# Antibody substitutions against the molybdopterin synthase sulfur carrier subunit

The target is the molybdopterin synthase sulfur carrier subunit from Pseudomonadota.

Target sequence: MQINLLYFARLREAFQTGQETLTLPDSIQNVADLVAHLSARGGIWANELAANQVFRVAVDQDLADFSTPLHEGAEVAIFPPVTGG

Starting antibody Fv, with heavy chain (HC) and light chain (LC) each numbered sequentially: VH: QVQLVQSGAEVKKPGSSVKVSCKASGYTFTDYNMHWVRQAPGQGLEWIGVIIPAYNVKAYNQKFKGRATITADKSTSTAYMELSSLRSEDTAVYYCAREDTDEYDGWYLFSVWGQGTLVTVSS VL: QIQLTQSPSSLSASVGDRVTITCSASSSVKYLYWYQQKPGKAPKAWIYKNDILVSGVPSRFSGSGSGTDYTLTISSLQPEDFATYYCQQGDLGDFTFGGGTKVEIK

The predicted pose of the binder on its target:
């Protein structure tokens, strides 16, 4: 399964990229699986995507929760709560 | 001053659609999220959904998924909520509300509300 | 979806009375919020993060609770406190309101 990831705000800065295309193993089926997969990279990924960190995920511009399924060609955005600064 | 001004009252037939507007002023529109909430006569508050204008990300109460469409026009600082396939039970006052939050502590307060838009659905 | 049950649905009390409104969640929530609504008006943000008063809210109001059980208390009811009070919870696009508690002044 191939997906398109977008990172915004502090996550874009922390990961030093705003986007990537990722081919996922068949075991990755939902948002929770994806977050764990990215976190397994270690370092800044594990830190910013830790369970105590506040962030939101959208799939195809619809706000998602951790059980939301992924599909081939999905656009997946990861971002913190939007604030006035 | 922060202000949300909604479009005027509407009378609709069952089966039709309505689109309510919410024009924001006094703040940077893309810095805050916008919610839609309705209240049927004599009833409580019911959350419809939210738009995140900065990223054009949306979420809906499952009850309204498939009938509600929330959009935003950044150039006019205006949010919209469209409800299709209207029924008499959709008669309500529809509110927009701005979300205040903190980037690091997940709380979400509906801090500023529009004046409300009465939508009446009758044959 | 988390259901919020408010109790009582309505009450009548005298000026100076202590009033307590409860909000019970079907499962644990992190933060609970309260809104005041007067007839014909939009709701106003009143209490957030369980117990923090919105700016301008009189100090006779307080919030308390955690997990599933929350309260709004008015220590000495005033005539201007006639309103309906709603509890609310939400995060990640799952927002719900309680059914409301109407407070009437005798």
């Amino acid at each position: 399964m191939q997906i398109n990831l977008l990172y915004f705000a502090r996550l874009r800065e922390a990961f030093q990229t705003g986007q990537e295309t990722l081919t996922l193993p068949d075991s990755i089926q939902n948002v929770a699986d994806l977050v764990a997969h990215l976190s397994a990279r270690g370092g800044i990924w594990a830190n910013e995507l830790a369970a105590n960190q506040v962030f939101r995920v959208a799939v195809d511009q619809d706000l998602a929760d951790f059980s939301t399924p992924l599909h081939e060609g999905a656009e997946v955005a990861i971002f913190p709560p939007v604030t006035g600064g | 001053q922060v202000q949300l001004v909604q479009s005027g009252a509407e009378v609709k037939k069952p089966g039709s659609s309505v689109k309510v507007s919410c024009k924001a002023s006094g703040y940077t529109f893309t810095d805050y999220n916008m919610h839609w909430v309705r209240q049927a006569p004599g009833q409580g508050l019911e959350w419809i959904g939210v738009i995140i204008p900065a990223y054009n990300v949306k979420a809906y109460n499952q009850k309204f998924k498939g009938r509600a469409t929330i959009t935003a026009d950044k150039s006019t600082s205006t949010a919209y909520m469209e409800l299709s396939s209207l029924r008499s039970e959709d008669t309500a006052v529809y509110y927009c509300a701005r979300e205040d939050t903190d980037e690091y502590d997940g709380w979400y307060l509906f801090s500023v509300w529009g004046q409300g838009t009465l939508v009446t659905v009758s044959s | 979806q988390i259901q919020l049950t408010q109790s009582p649905s309505s009450l009548s009390a005298s000026v100076g009375d202590r009033v307590t409104i409860t909000c019970s969640a079907s499962s644990s929530v992190k933060y609970l919020y309260w809104y005041q609504q007067k007839p014909g008006k939009a709701p106003k943000a009143w209490i957030y993060k369980n117990d923090i008063l919105v700016s301008g809210v009189p100090s006779r109001f307080s919030g308390s609770g955690s997990g599933t059980d929350y309260t709004l208390t008015i220590s000495s009811l005033q005539p201007e406190d006639f309103a309906t009070y709603y509890c609310q919870q939400g995060d990640l696009g799952d927002f719900t309101f309680g059914g409301g508690t109407k407070v009437e002044i005798k």

All structures and effects described here are computed predictions, and none has been checked by experiment.

## 1. HC K58V

Taken alone, HC K58V is predicted to bind less tightly than the starting design, which is our reference until a mutant improves on it. HC K58, in CDR-H2, hydrogen bonds through its backbone to the backbone of target Q61 and L63. Valine preserves that pairing, and LC D91 even gains a salt bridge to target R56, so the contacts do not explain the loss.

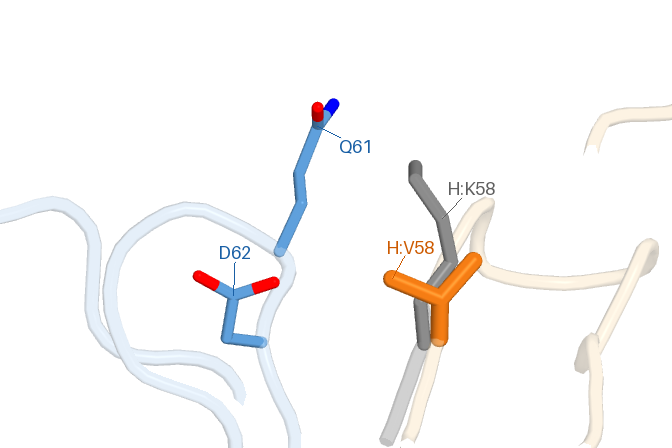
HC K58V beside target Q61 and D62, with the old side chain in gray, the new one in orange and target residues in blue. Each close-up shows one of several predicted models, with close polar atoms joined by dashes; some don't hold up in repeat predictions, and the text doesn't count them.

## 2. HC V57S + HC A59D

With HC V57S + HC A59D, modelled binding worsens sharply. HC V57 normally nestles among target A58, Q61, L63 and F79, whereas serine reaches only L63. The new aspartate still meets target L63, but places a charge against a hydrocarbon side chain. Both substitutions bring polarity to a largely nonpolar patch, and either could be responsible.

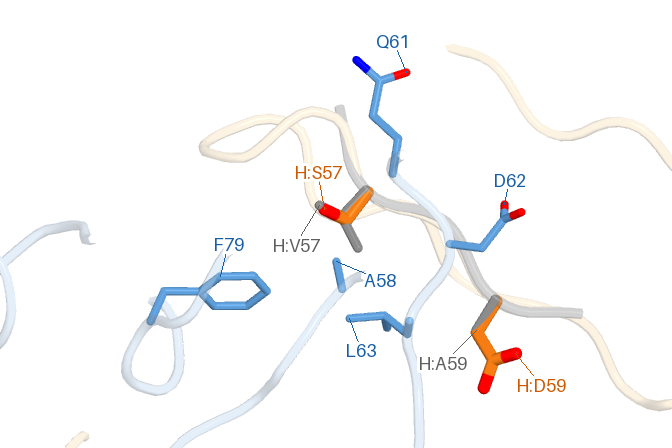
HC V57S + HC A59D with target A58, Q61, D62, L63 and F79.

## 3. HC N56T + LC D91E

HC N56T + LC D91E makes predicted binding essentially no different, and the reference stays. HC position 56 only grazes target Q61, as asparagine or as threonine. LC position 91, in CDR-L3, has no lasting contact with either acidic side chain. Modest changes at these peripheral sites seem to be tolerated.

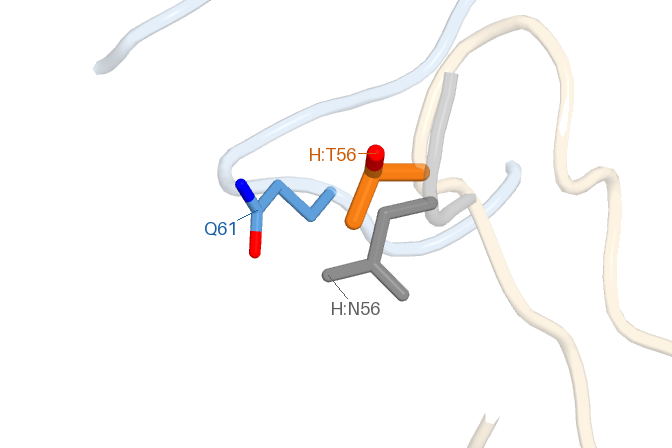
HC N56T next to target Q61.

## 4. HC N56S + HC A59M

HC N56S + HC A59M is expected to disfavor complex formation. Serine remains at the fringe of target Q61, and methionine rests against target L63 as alanine does. The longer side chain finds no additional partner, which may mean that HC position 59 has little room, although a cost from the serine cannot be excluded.

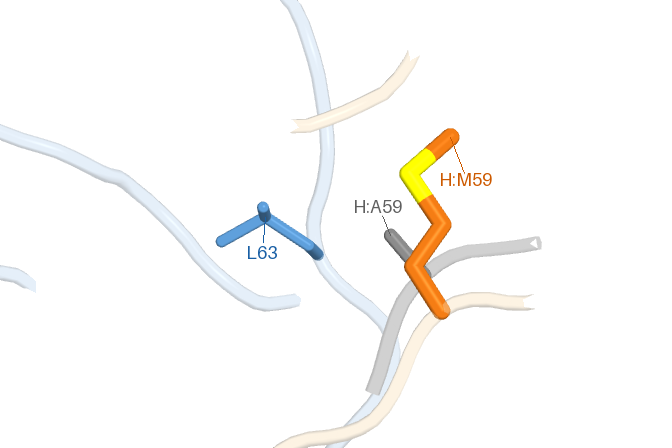
HC A59M next to target L63.

## 5. HC V57S + HC K58N

In silico, the affinity of HC V57S + HC K58N falls far below that of the reference. Asparagine maintains the backbone pairing with target Q61 and L63, but serine only skims target A58, Q61 and F79. A second large loss involving HC V57S points toward the missing valine packing, though the serine again comes with another substitution.

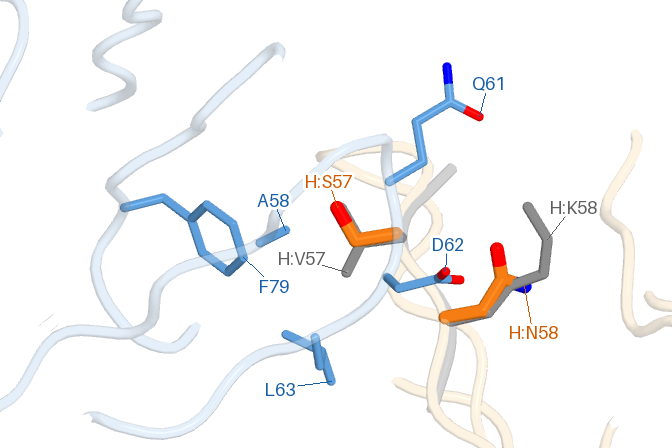
HC V57S + HC K58N with target A58, Q61, D62, L63 and F79.

## 6. HC I52Y

By itself, HC I52Y is predicted to bind about as tightly as the reference, and it is not kept. The CDR-H2 isoleucine leans on target F79. Tyrosine retains that contact, extends to target L63 and hydrogen bonds to target R56. Meanwhile HC D31 loses its backbone hydrogen bond to target G84, so gains here may be offset elsewhere.

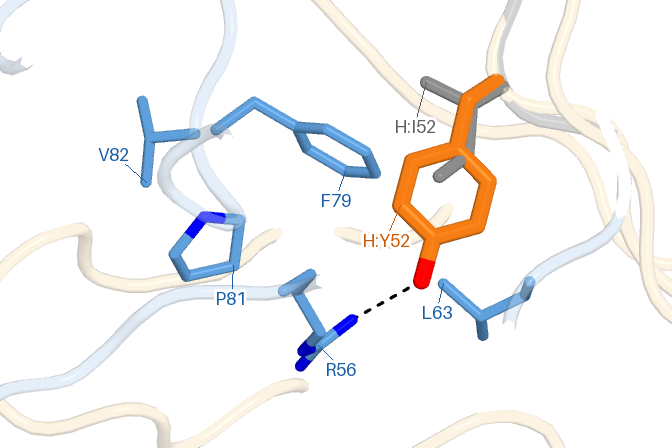
HC I52Y among target R56, L63, F79, P81 and V82.

## 7. HC Y55F + HC E103L

For HC Y55F + HC E103L, computed binding holds, leaving the reference in place. Phenylalanine covers target F8, F79 and V82 just as tyrosine does, suggesting that the ring does most of the work at this CDR-H2 position. In CDR-H3, leucine gives up the glutamate's salt bridge and backbone hydrogen bond to target R10, and touches target P81 instead of P80. The link to target R10 therefore looks dispensable.

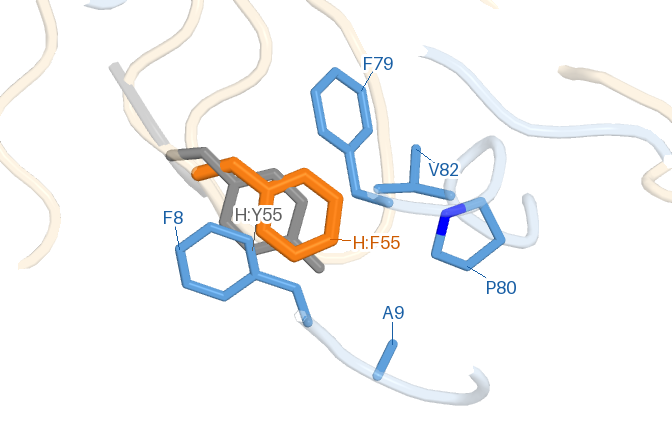
HC Y55F with target F8, A9, F79, P80 and V82.

## 8. HC D31Q + HC Y55K

HC D31Q + HC Y55K makes predicted binding much weaker. Lysine still lies along target F8 and F79 but loses V82, and a flexible, charged chain is probably a poor replacement for a ring on this hydrophobic surface. In CDR-H1, glutamine stays against target G84 without the backbone hydrogen bond. HC V57 also parts from target F79, so the damage is spread out and cannot be assigned to one substitution.

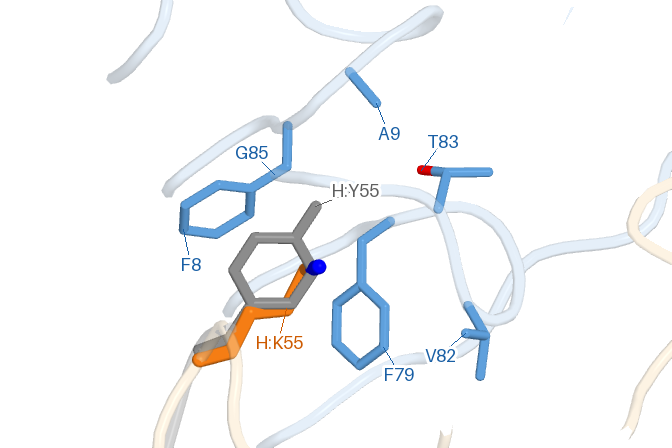
HC Y55K with target F8, A9, F79, V82, T83 and G85.

## 9. HC A59W

HC A59W is expected to disfavor complex formation strongly. Tryptophan contacts target L63, as alanine does, but HC V57 loses its packing against that leucine and HC K58 loses its backbone hydrogen bond to it. The bulky indole appears to wedge CDR-H2 away from the target. New contacts, including a salt bridge from HC K65 to target D62, do not compensate.

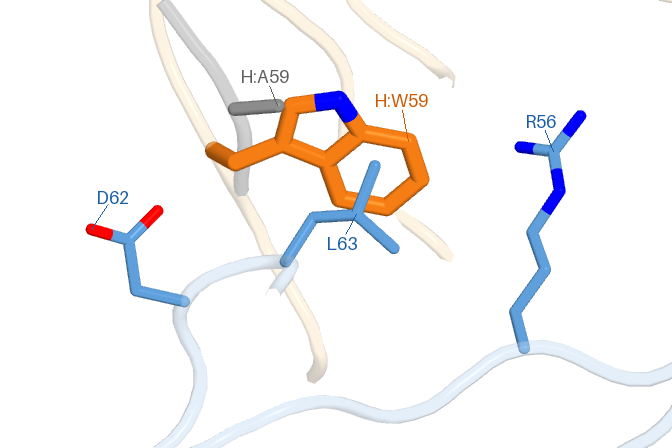
HC A59W near target R56, D62 and L63.

## 10. HC V57E

The computed affinity of HC V57E declines steeply relative to the reference. This mutant cannot be placed reliably on the target, so there are no new contacts to interpret. Given the valine's position against target A58, L63 and F79, a reasonable inference is that a carboxylate would have to shed water there with no positive charge to offset the cost.

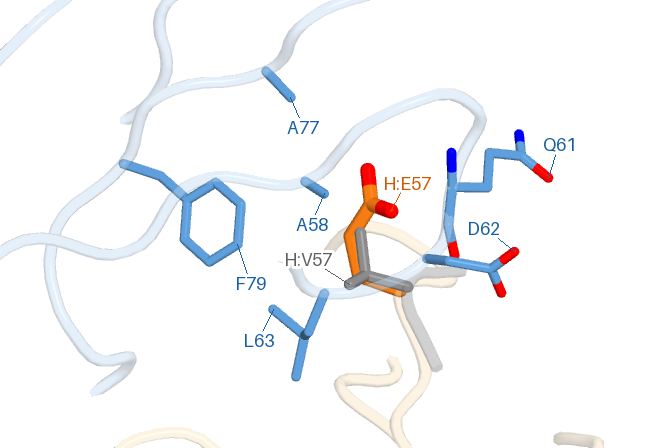
HC V57E with target A58, Q61, D62, L63, A77 and F79.

## 11. HC A54W + HC K58N

The HC A54W + HC K58N mutant may well bind less tightly than the reference, according to the prediction. Tryptophan turns a glancing contact with target V82 into real packing, and asparagine preserves the backbone pairing. HC Y55 and HC Y108 gain hydrogen bonds, while HC D31 loses its own to target G84. That loss could matter, as could removing the lysine, since HC K58V alone is also unfavorable.

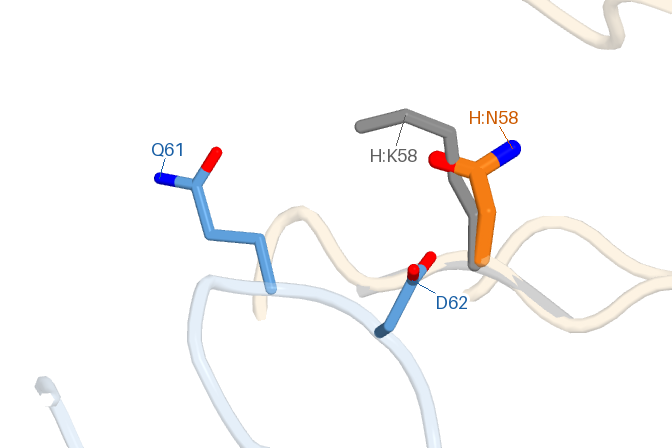
HC K58N beside target Q61 and D62.

## 12. HC D31E

With HC D31E, modelled binding holds steady, and the aspartate is retained. Glutamate keeps the packing and backbone hydrogen bond with target G84 and adds a hydrogen bond to the backbone of target G85. These glycines end the target chain, where an extra bond to a presumably mobile, exposed tail may be worth little.

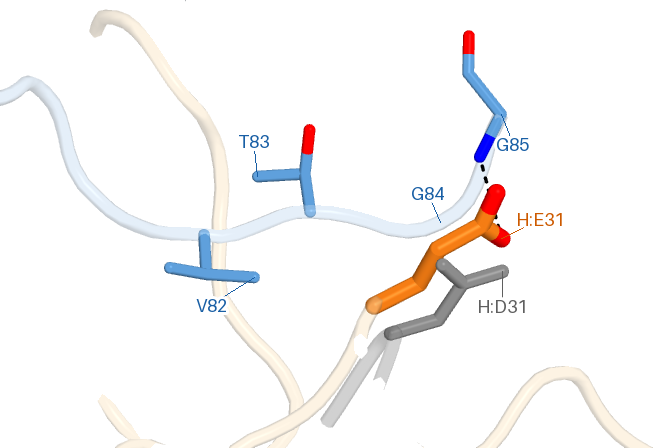
HC D31E alongside target V82, T83, G84 and G85.

## 13. HC Y32Q + HC V57S

HC Y32Q + HC V57S makes predicted binding far weaker. The CDR-H1 tyrosine lies against target G84, whereas glutamine merely brushes target V82 and G84, and neighboring HC D31 loses its backbone hydrogen bond. Serine retains only target L63 from the valine's surroundings. Every mutant containing HC V57S suffers badly, which implicates the serine without clearing its partners.

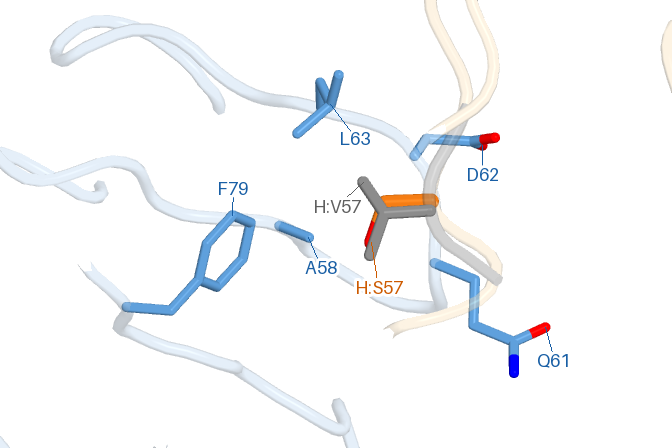
HC V57S with target A58, Q61, D62, L63 and F79.

## 14. HC D102V

HC D102V is expected to favor complex formation, and this mutant becomes the reference. The CDR-H3 aspartate hardly reaches target P81 and T83, and valine makes no persistent contact, so the effect appears indirect. Hydrogen bonds form from HC Y32 to the target G85 backbone, from HC Y55 to the target P80 backbone and from HC K58 to target Q61. Some packing is lost, along with the salt bridge between HC E103 and target R10. The antibody may be settling a little differently on the target.

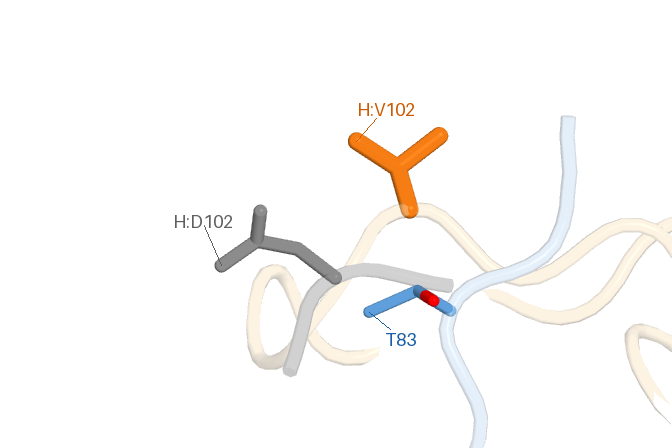
HC D102V near target T83.

## 15. HC Y55E

In silico, the affinity of HC Y55E drops far below that of the new reference. Glutamate still touches target F8 and F79, but loses target V82 and the hydrogen bond to target P80. HC D31 also lets go of the target G84 backbone. This single substitution, together with the earlier lysine mutant, suggests that the patch prefers an aromatic ring to a charge of either sign.

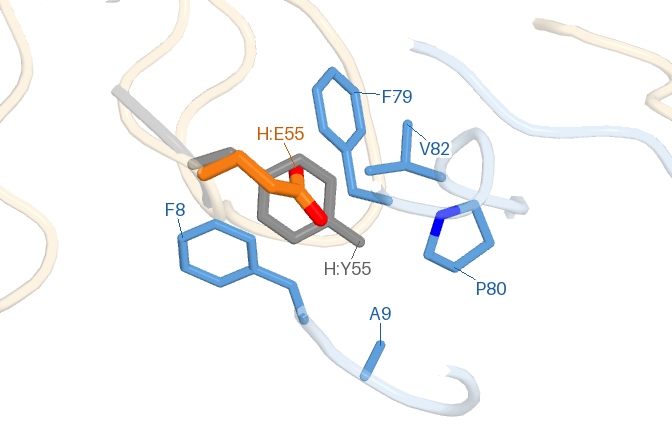
HC Y55E with target F8, A9, F79, P80 and V82.

## 16. HC Y55F + HC Y108W

Taken as a pair, HC Y55F + HC Y108W is predicted to bind less tightly than the reference. Phenylalanine keeps the hydrophobic contacts but lacks the hydroxyl to bond with the target P80 backbone. The starting design has no such bond to lose, which could explain why HC Y55F is tolerated in mutant 7. The tryptophan in CDR-H3 may also contribute, though like the tyrosine it only grazes target R56. HC K58 additionally loses its recently acquired hydrogen bond to target Q61.

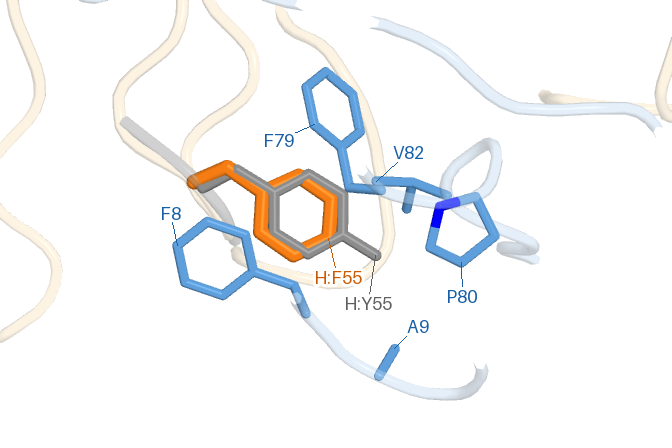
HC Y55F beside target F8, A9, F79, P80 and V82.

## 17. HC V57I + HC A59L

For HC V57I + HC A59L, computed binding worsens greatly. Isoleucine holds target A58 and F79 but loses L63, which the new leucine touches in place of alanine. As with HC A59W, a salt bridge appears between HC K65 and target D62, hinting at a similar displacement. Both substitutions are hydrophobic, so the likely problem is excess size at one or both positions.

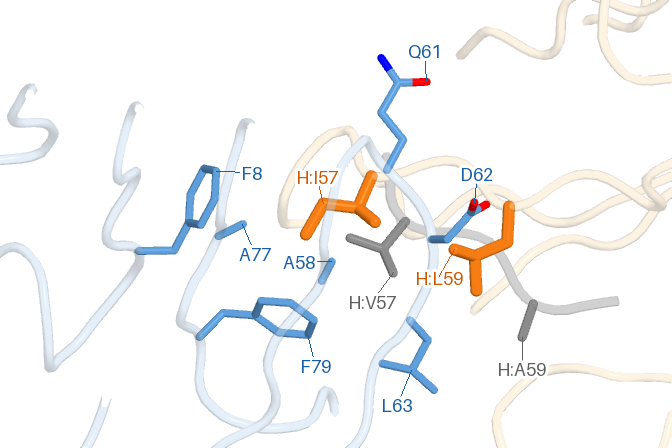
HC V57I + HC A59L among target F8, A58, Q61, D62, L63, A77 and F79.

## 18. HC E99T + HC V102D

HC E99T + HC V102D makes predicted binding stronger, and the mutant becomes the reference. Neither CDR-H3 position has a stable target contact before or after. Nearby, HC E103 gains a salt bridge to target R56 and settles against target P81, while the hydrogen bonds from HC Y32 to target G85 and from the HC K58 side chain to target Q61 disappear. Removing the acid at HC position 99 may alter the loop's shape or electrostatics so that HC E103 can engage the arginine, but the contacts do not establish a mechanism.

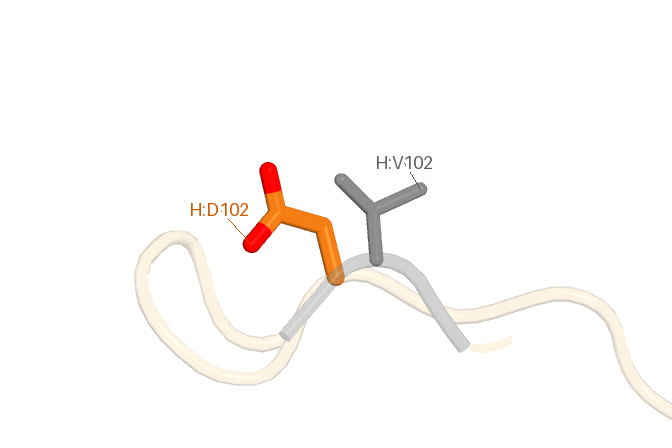
HC V102D, with no target residue close enough to be drawn.

## The final design and what the target wants

The best design overall is mutant 18: VH: QVQLVQSGAEVKKPGSSVKVSCKASGYTFTDYNMHWVRQAPGQGLEWIGVIIPAYNVKAYNQKFKGRATITADKSTSTAYMELSSLRSEDTAVYYCARTDTDEYDGWYLFSVWGQGTLVTVSS VL: QIQLTQSPSSLSASVGDRVTITCSASSSVKYLYWYQQKPGKAPKAWIYKNDILVSGVPSRFSGSGSGTDYTLTISSLQPEDFATYYCQQGDLGDFTFGGGTKVEIK

Because HC V102D restores the original aspartate, HC E99T is the only difference from the starting design. The large predicted improvement over the start therefore belongs to that substitution, at a residue with no steady target contact of its own. The final interface is modelled with confidence.

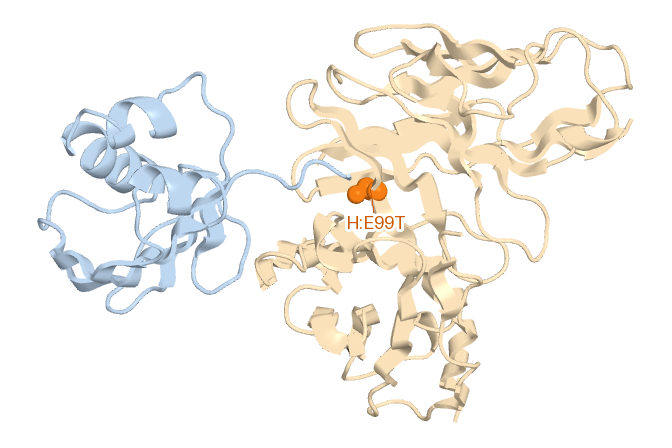
The whole final complex, with the target in pale blue, the binder in pale orange and the HC E99T side chain as orange spheres.

The predictions favor an interface built around CDR-H2. HC position 57 is best served by valine, compact and nonpolar, against target A58, L63 and F79. HC position 55 calls for an aromatic ring over target F8, F79 and V82, preferably tyrosine, which can also hydrogen bond to the target P80 backbone. HC position 58 pairs with the backbone of target Q61 and L63, and lysine fares best among the residues tried. HC position 59 favors a small alanine beside target L63, while HC position 52 accepts isoleucine or tyrosine against target F79.

Around that core, HC D31 and HC Y32 hold the target's terminal glycines, with glutamate also tolerated at HC position 31. Threonine is favored over glutamate at HC position 99, in an arrangement where HC E103, HC Y108 and LC L92 all engage target R56.

The predictions argue against charge at HC position 55, polar or charged side chains at HC position 57, and added bulk at HC position 59. They also give little reason to pursue extra contacts at the rim when these come at the expense of CDR-H2 packing or the backbone hydrogen bonds.